A glutamate on one strand of this BrnT family toxin from Gammaproteobacteria lay where two loops of the starting nanobody met, touched by both CDR2 and CDR3. The structures and binding changes described here all came from a computational model, and none was observed in an experiment.

Target sequence: MKVEYDESKNQRNIEARGLPFTLVDRFDFDGALEVEQLVKGERRYFALGHIEGRLHVLVYTLRGDAVRVTSLRKANKREVRKYGAFCES

Starting nanobody: EVQLVESGGGLVKPGGSLRLSCAASGFTISDYTMAWFRQAPGKEREFVSAIKRRGIKIYARSVKGRFTISRDNAKNSLYLQMNSLRAEDTAVYYCAASSPPAAIFTEGLYDYWGQGTLVTVSS

Here is the predicted structure of the unmutated complex.
């Protein structure tokens, strides 16, 4: 999987959240709940899945065959409940 | 030799139902993310639904609640139950498989593809 991102966004995410975008290499896509959205004419993907046992939200777009990371953060309480409810069904 | 063969397409009236099948050979479907894509005339191929190796089912917003993806590991087959069909569901439907756990919405990350089956929803 090819991964790309804006280095300035990566540095801001490290400073604000302690989460370098390189952590996407450890993201469990196989166990993730994913949603496609259309935002200002561009397709954007939200993936709710685990990194090292903790649930995270990964927002990405596609550039050719590359995954372009736009955001990475820990999941909030509502998202944890949503993931749990999805897994029960 | 890897093959995916879709069947079950046809002509149906709005509000009707169809069940698509995809018979896989040359690999074990439970080791793969299995997906349905569709392509309407003059449009890009778009994601419809996927079932991940661990059984997680993902649906495009436009079909959620109307379509159900499933698989039968004993028959090595993938299914799409399509209910409440609409004119905008008219398309060629493709079965696809990807071995790496990757972004499931990207057609370019799928390794194997079927030839497609035509679904026409028309009065």
């Amino acid at each position: 999987m090819k991964v790309e991102y804006d280095e300035s966004k990566n540095q801001r995410n490290i400073e604000a959240r302690g989460l370098p975008f390189t952590l996407v290499d450890r993201f469990d896509f196989d166990g993730a709940l994913e949603v496609e959205q259309l935002v200002k004419g561009e397709r954007r993907y939200f993936a709710l899945g685990h990194i090292e046992g903790r649930l995270h939200v990964l927002v990405y777009t596609l550039r050719g065959d590359a995954v372009r990371v736009t955001s990475l953060r820990k999941a909030n309480k509502r998202e944890v409940r949503k993931y749990g409810a999805f897994c029960e069904s | 030799e890897v093959q995916l063969v879709e069947s079950g397409g046809g002509l149906v009236k709005p509000g009707g139902s169809l069940r698509l099948s995809c018979a896989a050979s040359g690999f074990t479907i439970s080791d793969y993310t299995m997906a349905w894509f569709r392509q309407a005339p003059g449009k890009e191929r778009e994601f419809v639904s996927a079932i991940k190796r661990r059984g997680i089912k993902i649906y495009a917003r436009s079909v959620k609640g109307r379509f159900t993806i499933s698989r039968d590991n004993a028959k090595n087959s993938l299914y799409l139950q399509m209910n409440s069909l609409r004119a905008e569901d008219t398309a060629v439907y493709y079965c696809a498989a990807s071995s790496p756990p990757a972004a499931i919405f990207t057609e370019g990350l799928y390794d194997y593809w079927g030839q497609g089956t035509l679904v026409t929803v028309s009065s």

Numbered sequentially along each chain, with no antibody scheme, that glutamate was target E34. Binder K52 formed a salt bridge with it, hydrogen-bonded to the backbone of target F29 and A32, and rested against target D30. Binder R53 and R54 paired with target D30 and D28, respectively. From CDR3, F105 lay across target E34, V35, E36 and Y45, while A103 and T106 met target L62. Each variant was built on the best design so far, called the template.

R54N with F105S made the nanobody far less likely to bind, by the model. Binder R54 had paired with target D28 and touched D30, while binder F105 had covered the strand surface. The variant could not be placed reliably, so its contacts were unknown. Losing a charge or a large ring could each have been costly, and the starting design remained the template.

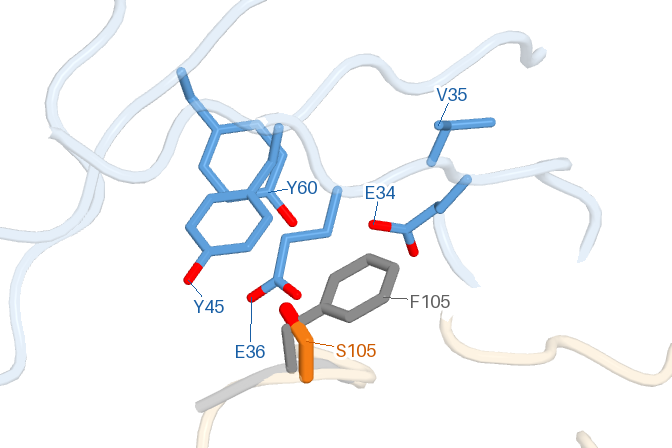
Binder F105S laid onto the earlier pose, with the old side chain gray, the new one orange, and target E34, V35, E36, Y45 and Y60 blue. In every panel, a dashed line is a polar contact in that particular model; the description keeps to bonds found in a majority of the models.

K52Y sharply reduced predicted binding and was dropped. Again there was no trustworthy pose to inspect. The lysine had reached both target E34 and the nearby backbone, and a bulky, neutral tyrosine probably could not stand in for a flexible chain with a charged tip.

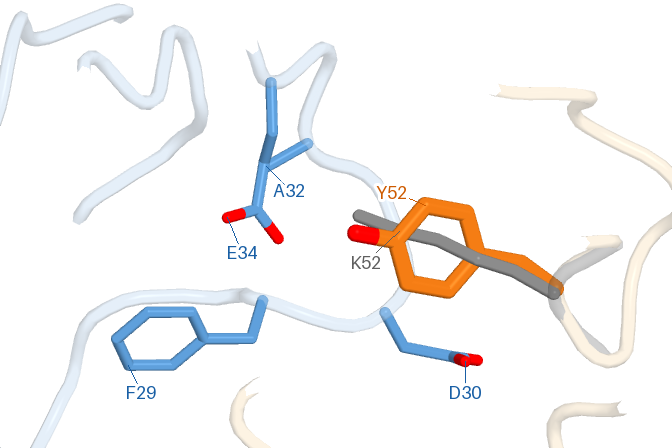
Binder K52Y laid onto the earlier pose, beside target F29, D30, A32 and E34.

The variant with K57T and A102Y was predicted to bind more tightly, and it became the template. Binder position 57 only grazed target F86 with either side chain. At binder position 102, alanine had hardly reached target F29, whereas tyrosine settled against M1, F29 and V67. Covering that hydrophobic patch was a plausible source of the gain, although the two replacements were not tested separately.

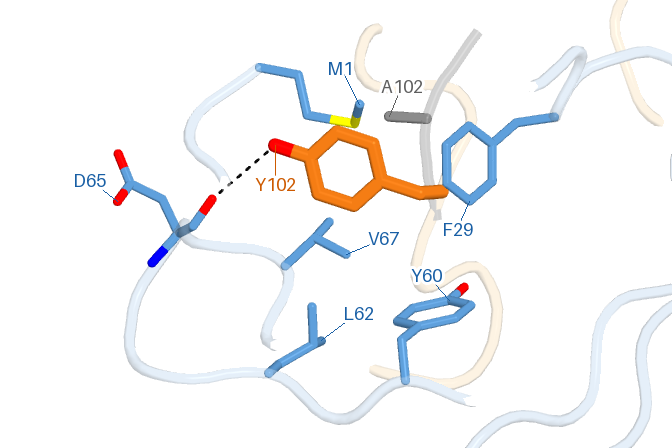
Binder A102Y among target M1, F29, Y60, L62, D65 and V67.

With P100K, computed binding went up, and the replacement was carried forward. Neither proline nor lysine held a lasting contact with the target, but binder L109 now leaned on target D65. Removing the proline may have let CDR3 settle differently, though the contacts at position 100 did not explain the result.

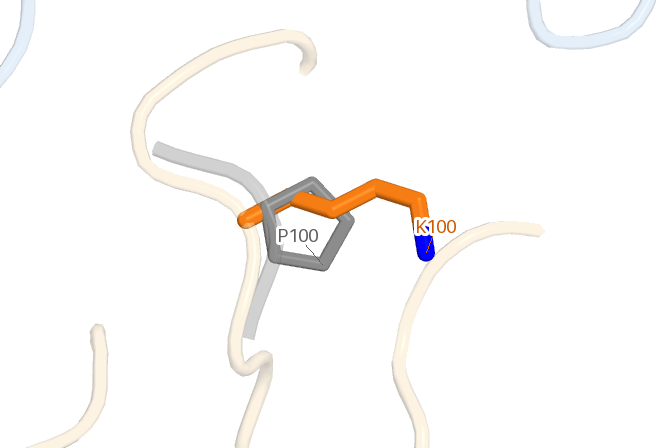
Binder P100K, with no target residue close enough to be drawn.

Y102I was expected to give a weaker binder, so tyrosine stayed. Isoleucine still touched target M1 and F29 but no longer reached V67. Binder A103 lost the backbone hydrogen bond it had made to target Y60 in the template, and binder T106 left target L62, although binder I56 picked up target L33. The shorter, branched side chain seemed to support this part of CDR3 less well than the ring.

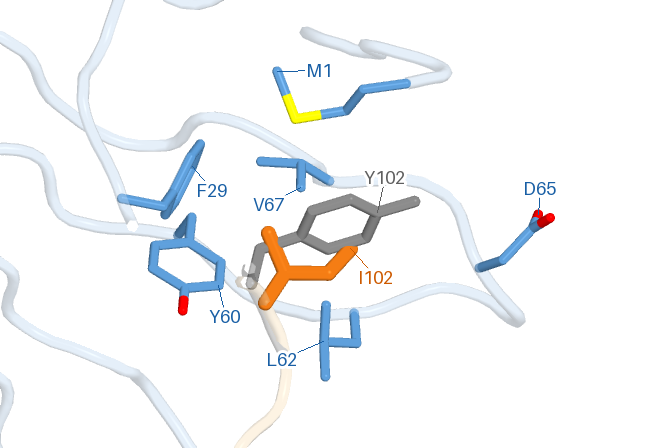
Binder Y102I among target M1, F29, Y60, L62, D65 and V67.

Computed binding fell steeply with F105I, which was not kept. Of the surface that phenylalanine had covered, isoleucine retained only target Y45, giving up E34, V35 and E36. Binder L109 also left target D65. New contacts elsewhere, including a hydrogen bond from the binder's A103 backbone to target E34, did not compensate. Hydrophobicity alone was apparently insufficient here, where a broad, flat ring could lie along the strand.

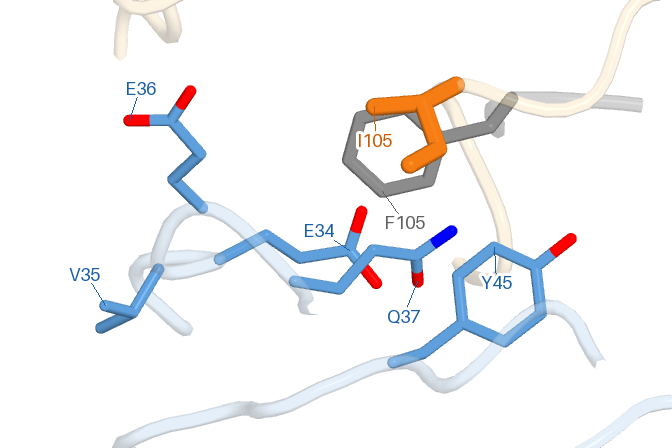
Binder F105I beside target E34, V35, E36, Q37 and Y45.

Combining K52R and Y102P gave a variant predicted to bind much more weakly, and the template stood. Arginine preserved the salt bridge to target E34 and the hydrogen bonds to the target backbone. Proline kept target F29 and V67 and traded M1 for L62, while binder I58 came away from target L33 and E34. The larger charged group or the constrained proline backbone might have disturbed the fit, but the contacts did not clearly account for so large a loss.

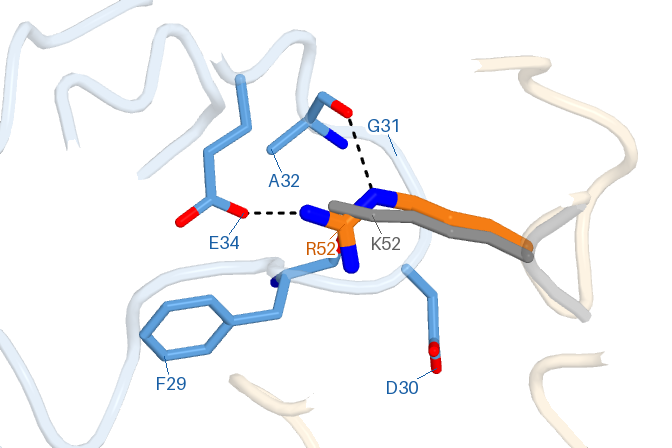
Binder K52R with target F29, D30, G31, A32 and E34.

P101T left predicted binding essentially unchanged and was not adopted. Threonine touched target D30 where proline had touched F29, and binder Y102 gained a hydrogen bond to the backbone of target D65. This looked like an even exchange at a position able to take a small polar residue.

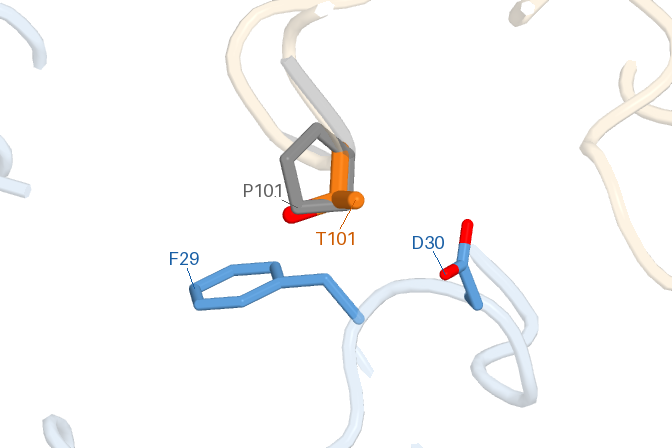
Binder P101T next to target F29 and D30.

T106L made the nanobody less likely to bind, by the model, and threonine was retained. Leucine rested on target D65 instead of L62. Along the same binder loop, P101 shifted from target F29 to D30, Y102 lost target V67, and A103 lost its hydrogen bond to target Y60. The longer side chain may have nudged CDR3 off its hydrophobic footing.

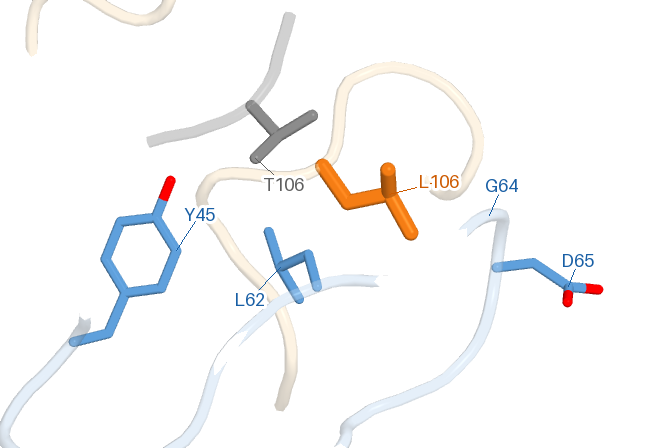
Binder T106L near target Y45, L62, G64 and D65.

When F105R and T106I came together, predicted binding was greatly reduced, and neither was kept. Arginine formed salt bridges with target E34 and E36 and still met Y45, but lacked the ring's contact with V35. Isoleucine touched target L62 as threonine had, while binder I58 lost target L33. Exposed salt bridges compete with water and may have been a poor trade for aromatic packing, though a cost from T106I could not be excluded.

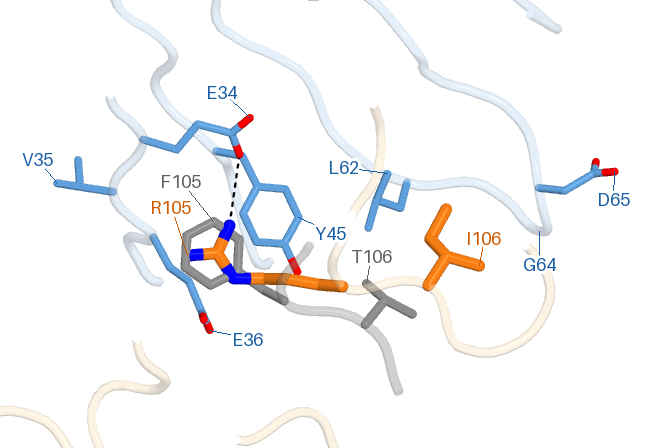
Binder F105R and T106I with target E34, V35, E36, Y45, L62, G64 and D65.

The R53F variant was predicted to bind about as tightly as the template, which stayed as it was. Phenylalanine gave up the salt bridge to target D30 but still lay against that residue and hydrogen-bonded to it through the binder backbone. Binder R54 meanwhile gained a salt bridge and a backbone hydrogen bond to the same aspartate, so the neighboring arginine probably covered for the missing charge.

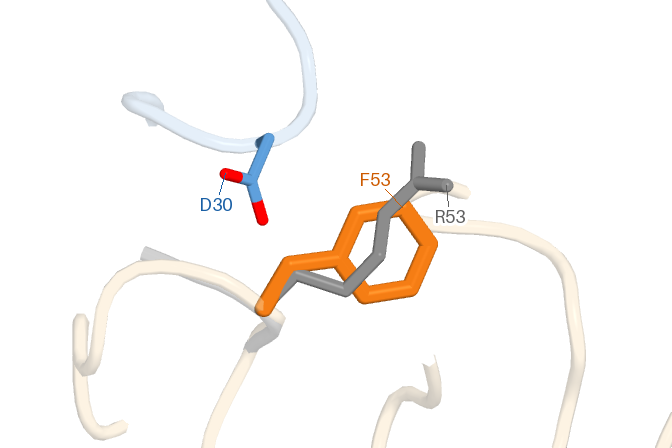
Binder R53F beside target D30.

T57I with F105R was expected to be a much weaker binder and was set aside. Binder position 57 still only brushed target F86. This time the arginine made no salt bridges and touched only target E36, and binder I58 and T106 lost target E34 and L62, respectively. Neither replacement was isolated, but the result fitted the large loss seen whenever the binder's F105 ring was removed.

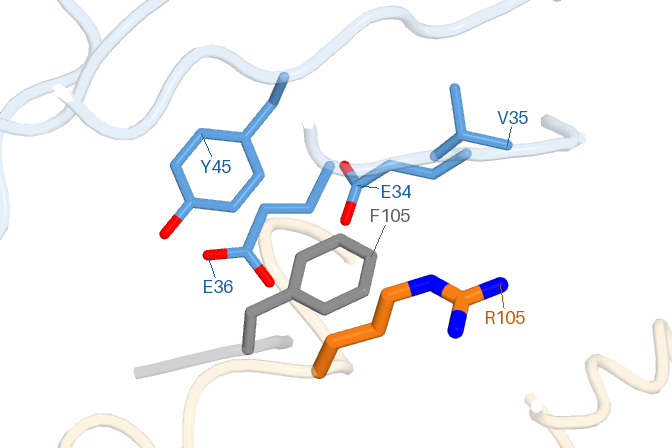
Binder F105R beside target E34, V35, E36 and Y45.

Computed binding hardly moved with L109S, and the template kept its leucine. That side chain had rested on target D65, whereas serine made no persistent contact. The contact therefore seemed to be worth little, which also made it a doubtful explanation for the earlier gain from P100K.

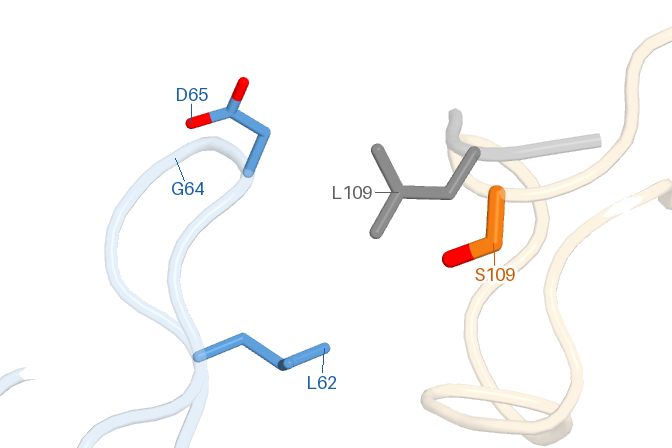
Binder L109S near target L62, G64 and D65.

R54G plus Y102P left the design far less likely to bind, by the model, and both were discarded. Glycine lost the salt bridge to target D28 and scarcely reached D30. Proline touched target F29, Y60 and V67 but not M1. Binder A103 and T106 both left target L62, and the former lost its hydrogen bond to target Y60. A lost charge in CDR2, a reshaped CDR3 or both could have been responsible.

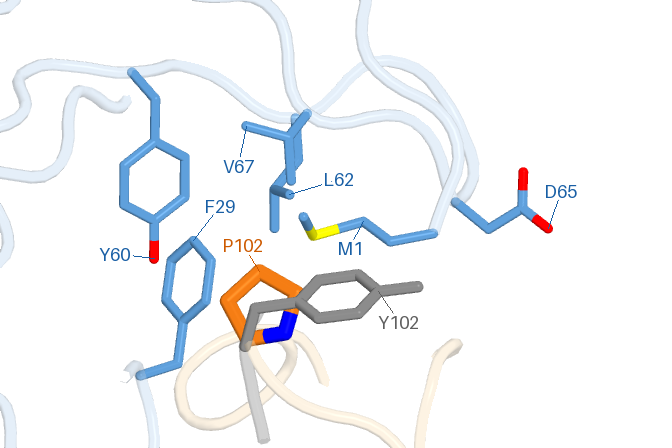
Binder Y102P among target M1, F29, Y60, L62, D65 and V67.

With K52H and T57L, the nanobody was predicted to bind far more weakly, so the template held. Histidine maintained the hydrogen bonds to the backbone of target F29 and A32 and the contact with D30, but not the salt bridge to E34. Leucine merely skimmed target L33 and F86. Since histidine is shorter than lysine and mostly neutral, the missing charge pair was a reasonable suspect, though unproven in a double replacement.

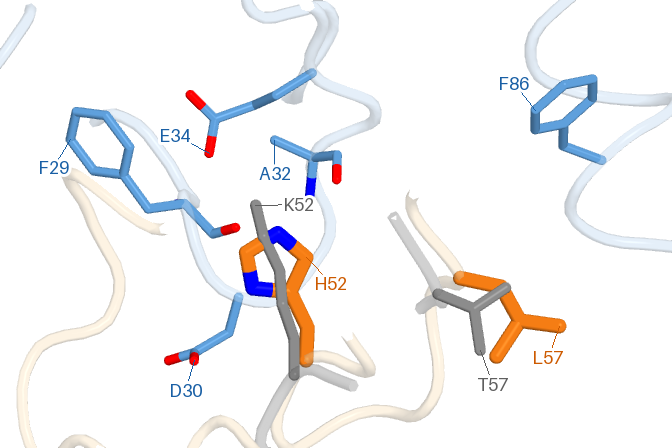
Binder K52H and T57L with target F29, D30, A32, E34 and F86.

Predicted binding was about the same after P101N, which was not taken up. Asparagine kept proline's contact with target F29 and also touched and hydrogen-bonded to D30. Binder Y102 gained a hydrogen bond to the backbone of target D65, while binder R53 stopped packing against target D30. The new hydrogen bonds may have done little more than replace those made with water.

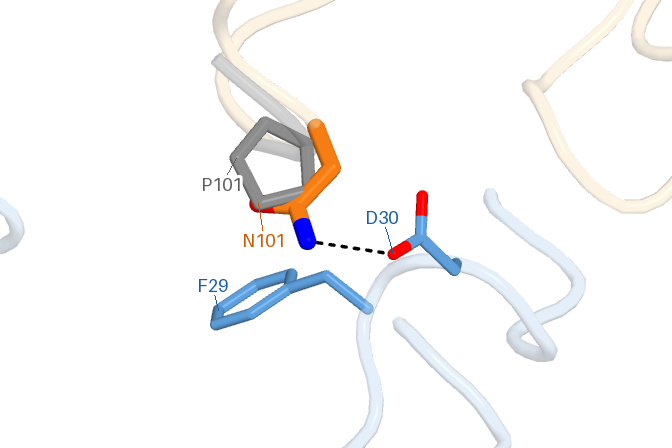
Binder P101N next to target F29 and D30.

The best design overall carried K57T, P100K and A102Y. It was expected to be a much stronger binder than the start, and its interface was modelled with confidence.

Final nanobody: EVQLVESGGGLVKPGGSLRLSCAASGFTISDYTMAWFRQAPGKEREFVSAIKRRGITIYARSVKGRFTISRDNAKNSLYLQMNSLRAEDTAVYYCAASSKPYAIFTEGLYDYWGQGTLVTVSS

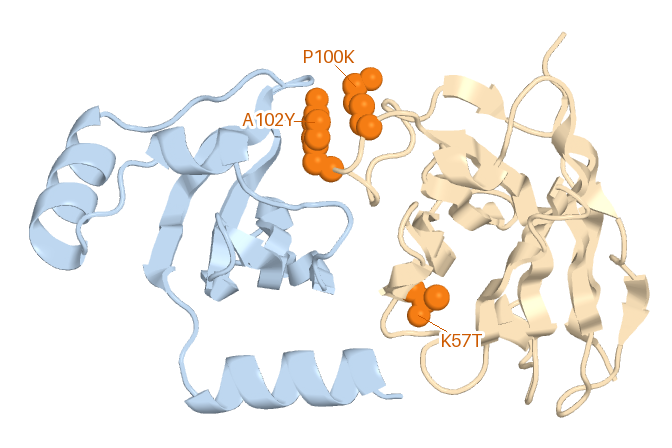
The whole final complex, with the target pale blue, the binder pale orange, and the side chains changed by K57T, P100K and A102Y as orange spheres.

Taken together, the predictions favored positive charge in CDR2 and aromatic packing in CDR3. In CDR2, that meant lysine at binder position 52, linking target E34 with the backbone of F29 and A32, and probably arginine at 54 facing target D28, although that position was never changed alone. Binder I56 and I58 added packing against target G31, L33, E34 and F86 but were not varied. In CDR3, the preferred residues were phenylalanine at 105 across target E34 to E36 and Y45, tyrosine at 102 on target M1, F29 and V67, and a compact threonine at 106 beside target L62, with the binder's A103 backbone bonded to target Y60. Lysine was favored over proline at binder position 100 despite making no stable contact.

Binder positions 53, 101 and 109 tolerated the replacements tried. The predictions argued against removing the ring at 105 or 102, putting tyrosine at 52, or lengthening 106 to leucine, and every paired variant that replaced K52 or put proline at 102 also fared badly. They gave no support to trading the binder's F105 for a positive charge, however acidic the target strand beneath it looked.